How does a small protein grip a site that offers both the backbone of a beta strand and a mixture of greasy and charged side chains? A TonB family protein from Fluviicola poses this problem, since its polar groups need new partners wherever a binder displaces water. All structures and outcomes here come from computation, not experiment.

The target sequence is: MKATILVITLFLTTFTSAFAGHGDNSLDRIIHRKISYPESLREKGVEASVYVKVRILAENKLEILQIASDSEEMKAIIEKQVQQIKIKVPQSLVGNTFNYTFKFQVQK

The starting minibinder, 69 residues long, is: MLEKREYEFDSEEELRKFLEKVRRKAEELGSSSSEEPYEIDIIEFDSGNGNEYFIVYAYLPKSVFELLQ

Computed backbone of the complex, before any changes:
């Protein structure tokens, strides 16, 4: 009985996840091609994570809803990088919200 | 002299294979440990739906790059 309910719930969750989470390689690609490891921080060995939430305002315009990091210096630099991104995305993405995490690491 | 090249990987497994290969080839060529250090910078990109992507900046001698490809 309870297993049947779980299967239906998993199906709906999987379907929703496939729709909501699977589809937007074009925005993902634009975003991570425009983010770079800031050279001044890389040279100092600063490692950090930056969380960014954005909303698509138009086919060519995004808005930062939230940015957070364990490094205020990394946050400030990455925020400026994101603010300068010029997007070109399908109209179907307008109004949607996306979130990304960047982890910056130095290995030697 | 170090050269810079950029790599992209869609999986942690492919990233690990690349890093191990770099380590091995750098050791083969430059058994002297200190003449020119190398560096690998990694940006792990994770979307809110669990997709991972890796951007790697490798700063290696040209001779190491030639052994990688």
């Amino acid at each position: 009985m309870k297993a049947t309910i779980l299967v239906i719930t998993l199906f709906l969750t999987t379907f929703t996840s496939a729709f909501a989470g699977h589809g937007d390689n074009s925005l993902d690609r634009i975003i991570h091609r425009k983010i770079s490891y800031p050279e001044s921080l890389r040279e100092k060995g600063v490692e950090a994570s930056v969380y960014v939430k954005v909303r698509i305002l138009a086919e060519n315009k995004l808005e930062i809803l939230q940015i957070a990091s364990d490094s205020e210096e990394m946050k400030a630099i990455i925020e400026k990088q994101v603010q300068q991104i010029k997007i070109k995305v399908p109209q179907s993405l307008v109004g949607n919200t996306f979130n990304y995490t960047f982890k910056f690491q130095v290995q030697k | 002299m170090l050269e810079k090249r950029e790599y992209e990987f869609d999986s942690e497994e492919e990233l690990r294979k690349f890093l191990e290969k770099v380590r091995r080839k750098a050791e083969e060529l430059g058994s002297s440990s200190s003449e020119e250090p190398y560096e690998i910078d990694i940006i792990e990109f994770d979307s809110g739906n669990g997709n991972e992507y890796f951007i790697v900046y490798a700063y290696l001698p040209k001779s190491v790059f030639e052994l990688l490809q």

The binder's second strand and the following loop, from Ile40 to Gly48, pair with the target's backbone between Asn99 and Gln107. Each design makes substitutions in the best binder so far, called the working design.

What happens with tyrosines in place of Ile42 and Phe45, both on the pairing strand? Binding is predicted to weaken greatly, and no reliable pose emerges. Binder Phe45 originally rests against target Asp28, Ile31, His32, Tyr100 and Phe102. An added hydroxyl may be awkward to bury there, though either substitution could be responsible.

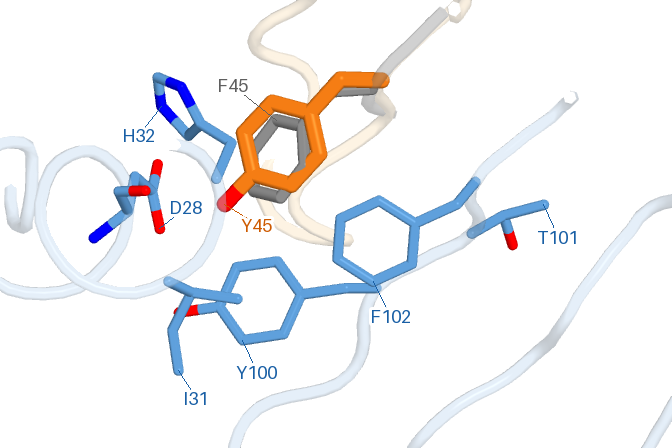
Tyrosine (orange) in place of Phe45 (gray) is overlaid on the earlier pose, with target residues including His32 and Phe102 in blue. These views use one predicted model apiece and draw its polar contacts as dashes; the discussion ignores those that don't recur across predictions.

Suppose tyrosine in place of Phe45 comes with phenylalanine in place of Tyr53? This design is predicted to bind worse. Both original rings touch target His32, and the pair effectively moves a hydroxyl from the binder's third strand to its second. The new pose is too uncertain to show which change matters.

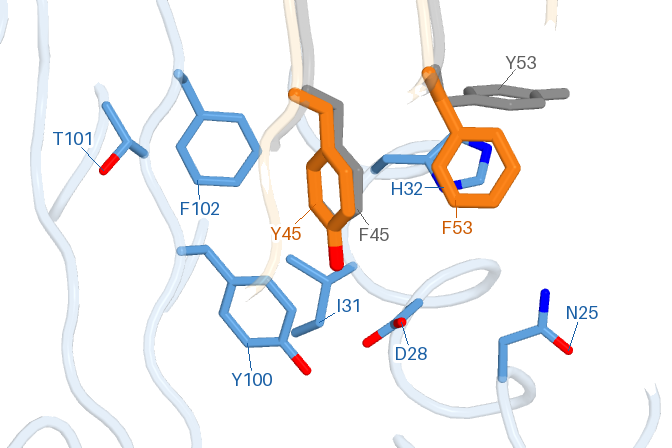
Tyrosine in place of Phe45 and phenylalanine in place of Tyr53 appear with target Asp28, His32 and Phe102.

What does phenylalanine in place of Ile42 do alone? It is predicted to be harmful. Binder Ile42 bonds backbone to backbone with target Gln105, whereas the variant cannot be placed with confidence. Isoleucine branches close to the backbone, which may help hold the strand in shape.

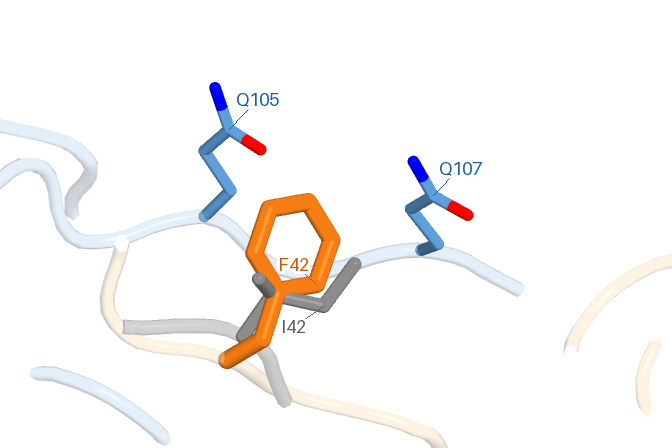
Phenylalanine in place of Ile42 is overlaid on the earlier pose beside target Gln105 and Gln107.

How about isoleucine in place of Phe45, with glutamate in place of Asp46? The pair is predicted to strengthen binding and enters the working design. The smaller Ile45 keeps only target His32 and Phe102 as packing partners, while Glu46 preserves the backbone pairing with target Thr101. The binder shifts, bringing its Ile40 against target Gln107. The strand may sit more comfortably, but neither substitution can claim the credit alone.

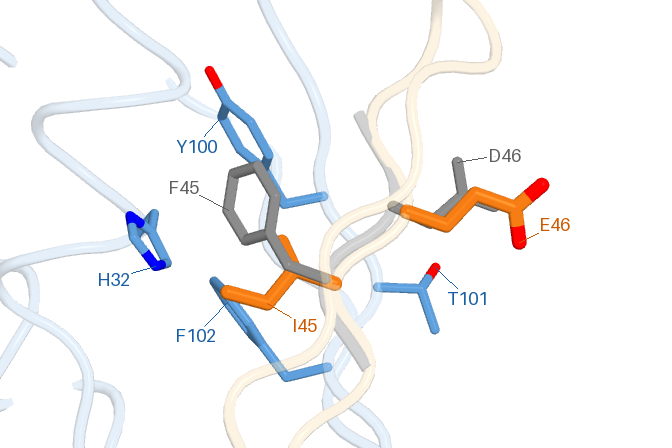
Isoleucine in place of Phe45 and glutamate in place of Asp46 appear by target His32, Thr101 and Phe102, with the old binder overlaid on the new pose.

What follows from serine in place of Gly48, in the loop after the strand? Predicted binding weakens. Serine keeps the backbone pairing with target Asn99 and leans on that residue, but glycine's additional hydrogen bond to it disappears, and binder Ile42 slips off target Gln107. The loop may need glycine's flexibility.

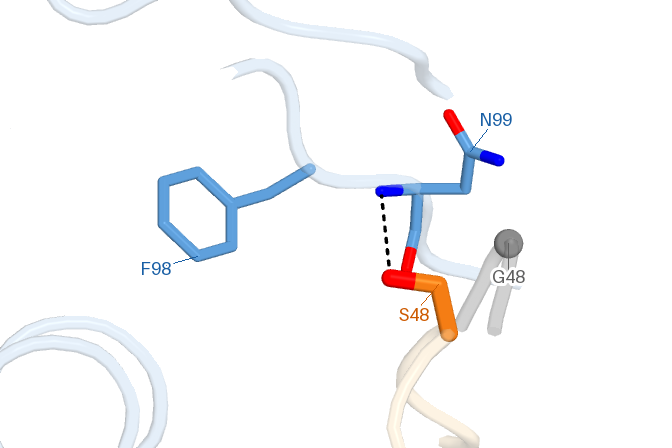
Serine in place of Gly48 is shown with target Phe98 and Asn99.

How does alanine in place of Ile45 fare? It is predicted to bind far worse, with no dependable pose. A lone methyl group probably cannot fill the space against target His32 and Phe102 that isoleucine occupies.

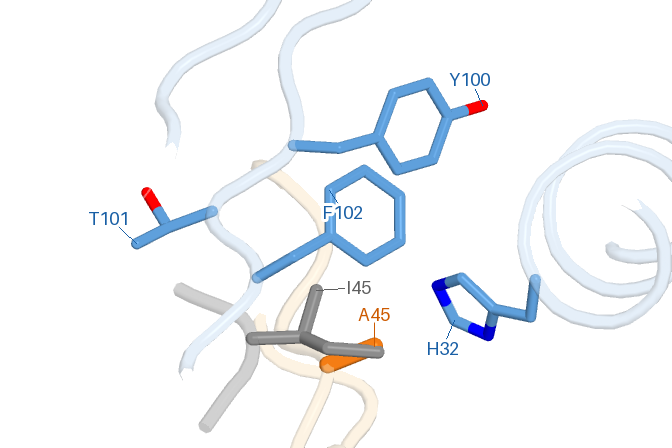
Alanine in place of Ile45 is shown with target His32 and Phe102.

What if the loop carries glutamines in place of Gly48 and Asn49? Together they are predicted to weaken binding. Binder Gln48 makes hydrogen bonds to target Asn99 and the backbone of target Thr97. However, binder Asn49's bond to target Asp24 is lost, as is binder Ile40's packing against target Gln107. New hydrogen bonds need not repay what a rearrangement costs.

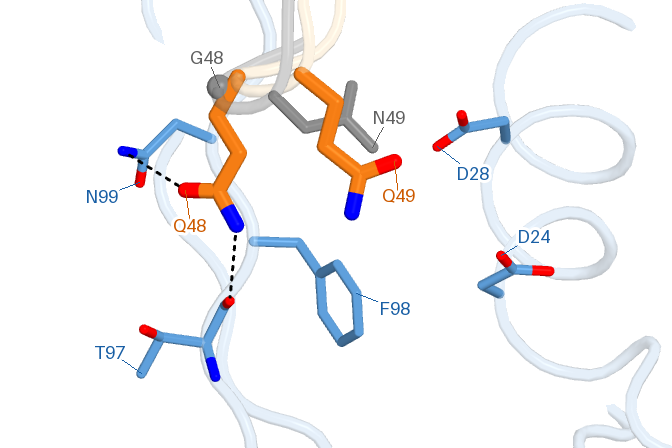
Glutamines in place of Gly48 and Asn49 appear with target Asp24, Thr97 and Asn99.

And alanine in place of Ile45, joined by lysine in place of Ser63? The combination is predicted to be very harmful, and its pose is uncertain. Binder Ser63, in the second helix, has no lasting target contact, so the likely cause is again lost packing against target His32 and Phe102.

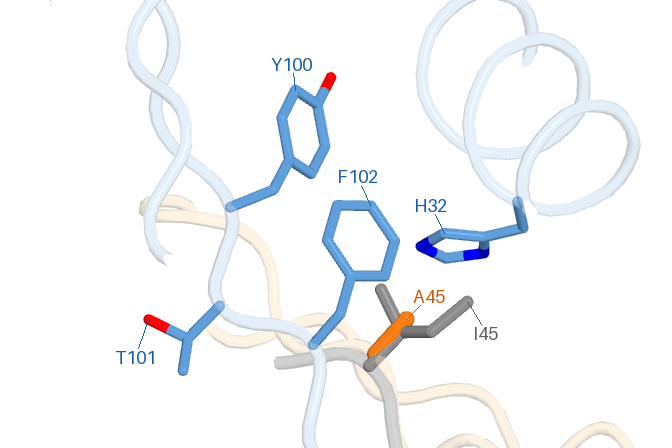
Alanine in place of Ile45 appears with target His32, Tyr100 and Phe102.

What comes of asparagine in place of Lys4, tryptophan in place of Ile43 and threonine in place of Tyr57? Much weaker binding is predicted, without a trustworthy pose. Binder Lys4 has no regular target partner, Tyr57 touches target Tyr37, and Ile43 nestles against target Ser36, Tyr37 and Phe104. Tryptophan may be too bulky there, though its effect is not isolated.

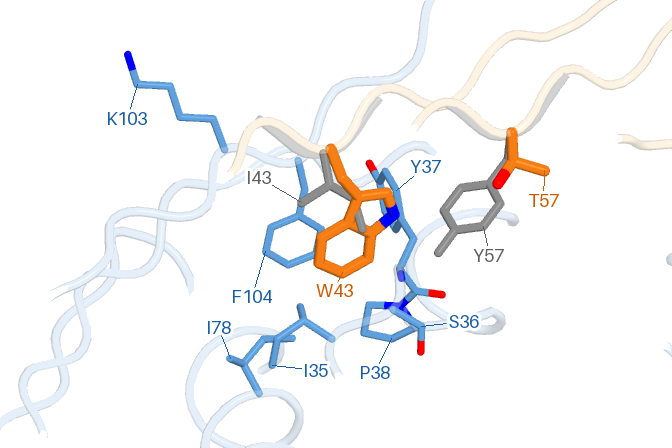
Tryptophan in place of Ile43 and threonine in place of Tyr57 are overlaid on the earlier pose near target Tyr37 and Phe104.

What about alanine in place of Asp41, on the pairing strand? This is predicted to strengthen binding greatly and is carried forward. The salt bridge to target Arg42 goes, yet alanine still lies against target Tyr37 and Arg42. As the pose adjusts, binder Tyr57 gains a hydrogen bond to target Tyr37's backbone, while binder Ile40 and Ile55 lose some packing. Stripping water from aspartate may have cost more than its salt bridge returned.

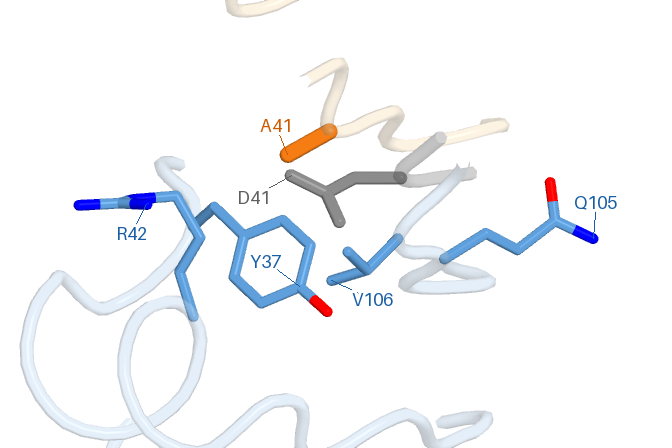
Alanine in place of Asp41 is shown with target Tyr37 and Arg42.

How does the binder respond to alanine in place of Tyr7, on its first strand? Predicted binding is essentially unchanged, and the substitution is not kept. Neither side chain holds onto the target, although binder Ile42 and Ile43 each shed some packing as the pose moves.

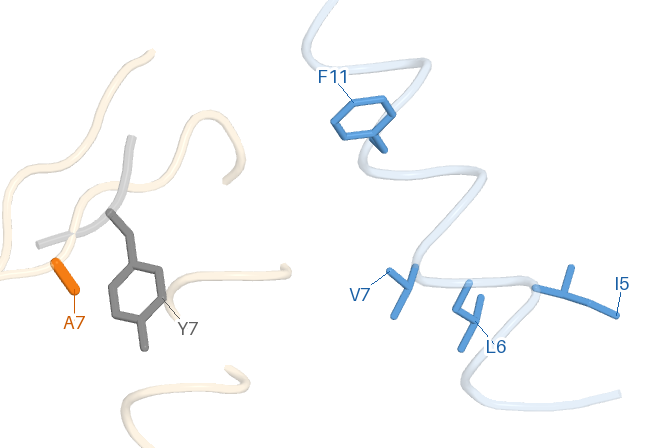
Alanine in place of Tyr7 appears with target Ile5, Leu6 and Phe11.

What of tyrosine in place of Ile45, with aspartate in place of Glu46? The design is predicted to bind far worse. Both positions keep their partners, and hydrogen bonds form elsewhere to target Asp28 and His32, while binder Ile43 leaves target Ile35. The larger ring may displace the strand, but these contacts hardly explain so large a loss.

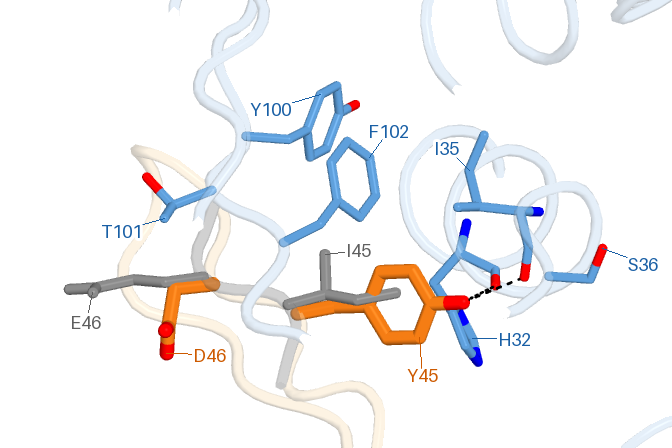
Tyrosine in place of Ile45 and aspartate in place of Glu46 appear with target His32, Thr101 and Phe102.

Where do leucine in place of Glu13 and methionine in place of Ile40 lead? They are predicted to be harmless but no help, so the working design stands. Binder position 13, in the first helix, stays off the interface. Methionine retains the backbone pairing with target Gln107; binder Glu39 reaches target Lys108, while binder Tyr57 loses its hydrogen bond.

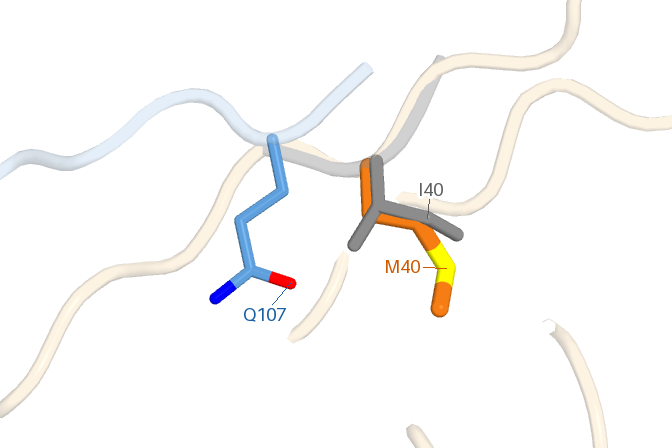
Methionine in place of Ile40 is shown beside target Gln107.

What results from tryptophans in place of Glu8 and Tyr59, plus aspartate in place of Tyr57? Binding is predicted to weaken. On the binder's first strand, Trp8 meets target His32, which binder Tyr53 leaves. On the third, Asp57 gives up target Ser36 and Tyr37, and Trp59 touches target Arg42 without tyrosine's hydrogen bond. Any of these changes could contribute.

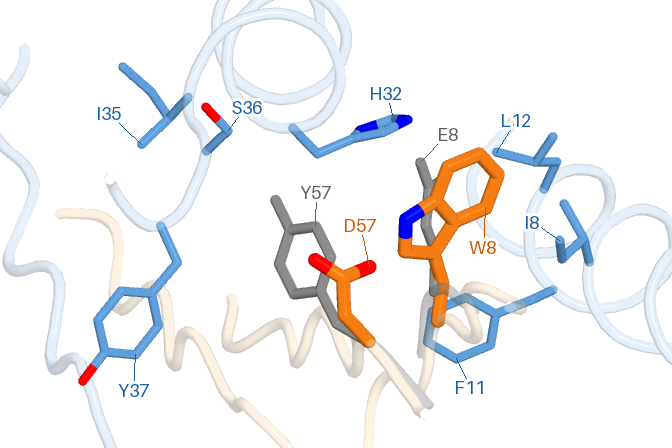
Tryptophan in place of Glu8 and aspartate in place of Tyr57 appear with target His32, Ser36 and Tyr37.

Suppose the third strand takes aspartate in place of Asn51, valine in place of Glu52 and threonine in place of Tyr57? The set is predicted to be helpful and joins the working design. Asp51 only grazes target Asp24, Val52 has no stable target contact, and Thr57 drops tyrosine's hold on target Ser36 and Tyr37. Meanwhile binder Glu39 settles against target Lys108, and binder Ile55 against target His32. Valine and threonine favor strands, so the benefit may be indirect.

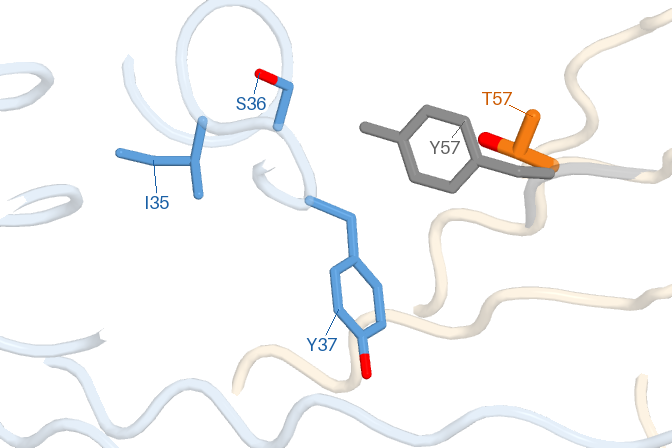
Threonine in place of Tyr57 is shown with target Ile35, Ser36 and Tyr37.

How do lysine in place of Ile40 and histidine in place of Ile42 behave? They are predicted to weaken binding sharply, leaving no credible pose. The isoleucines pair with the backbone of target Gln107 and Gln105, and these polar replacements may support that strand geometry less well.

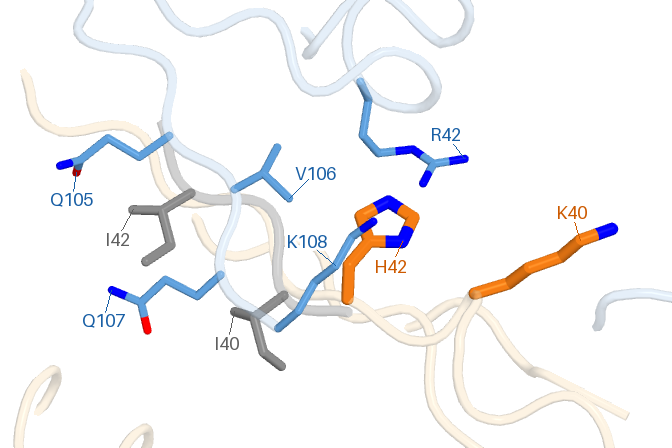
Lysine in place of Ile40 and histidine in place of Ile42 are overlaid on the earlier pose by target Gln105 and Gln107.

What happens with glycine in place of Ile43 and tyrosine in place of Ile45? Worse binding is predicted. Binder Ile43 fits among target Ile35, Ser36, Tyr37, Phe102 and Phe104, whereas glycine merely brushes the target's strand. Tyrosine adds packing and a hydrogen bond at target Ile35, apparently too little to compensate.

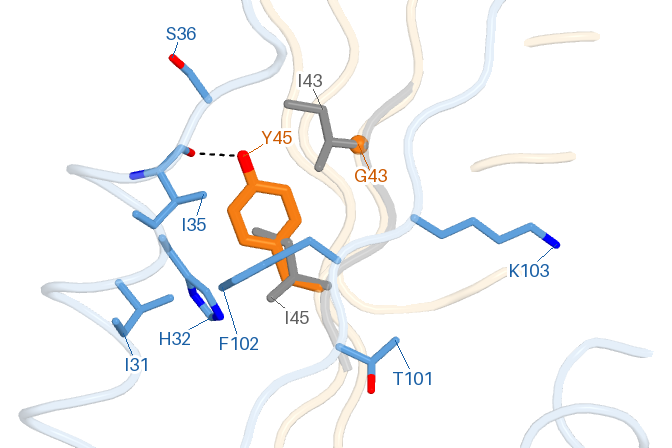
Glycine in place of Ile43 and tyrosine in place of Ile45 appear by target Ile35 and Phe102, with the old binder overlaid on the new pose.

And glutamate in place of Ile40, tryptophan in place of Glu46 and leucine in place of Tyr53? This design is predicted to bind far worse. Backbone pairing with target Gln107 and Thr101 fades, and Leu53 touches target Asp28 instead of His32. The strand seems to loosen at both ends, suggesting that side chains matter even where the backbone makes the bonds.

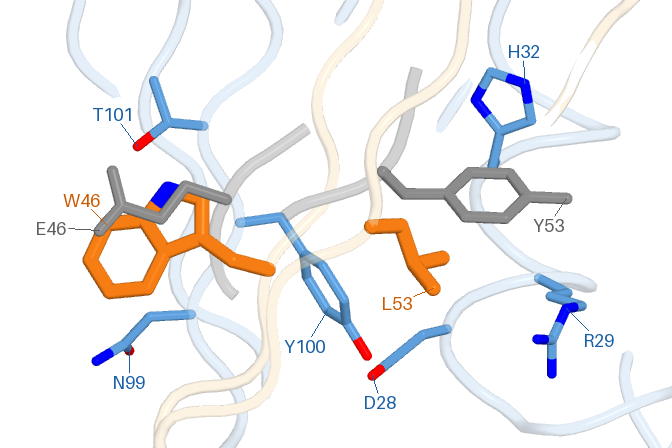
Tryptophan in place of Glu46 and leucine in place of Tyr53 appear with target Asp28, His32 and Thr101.

The best design overall carries Ala41, Ile45, Glu46, Asp51, Val52 and Thr57. Its interface is modelled with confidence, and it is predicted to bind far better than the starting binder.

Its sequence is: MLEKREYEFDSEEELRKFLEKVRRKAEELGSSSSEEPYEIAIIEIESGNGDVYFIVTAYLPKSVFELLQ

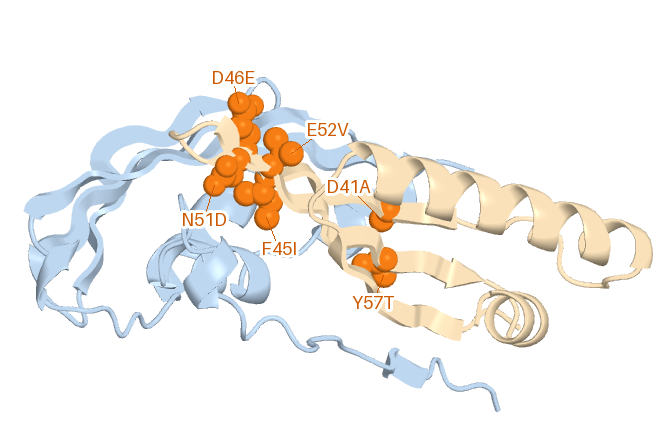
The final complex shows the target in pale blue and the binder in pale orange, with side chains that differ from the start as orange spheres.

For this target, the predictions favor a binder strand paired along target Asn99 to Gln107, ending in glycine at binder position 48. They favor isoleucine at binder positions 42, 43 and 45, the latter two supplying moderate nonpolar bulk against target His32, Tyr37, Phe102 and Phe104. Binder position 40 accepts isoleucine or methionine, and position 41 does much better with small, neutral alanine than with aspartate. Around this core, the best design keeps binder Glu39 and Tyr59 on target Arg42, and binder Tyr53 and Ile55 on target His32.

On the binder, the predictions disfavor phenylalanine at 42, alanine at 45 and serine at 48. Evidence from combined substitutions, which is less certain, also argues against tyrosine at 45, tryptophan or glycine at 43, and charge at 40. Overall, they favor side chains that let the paired strand sit well over those that merely add hydrogen bonds.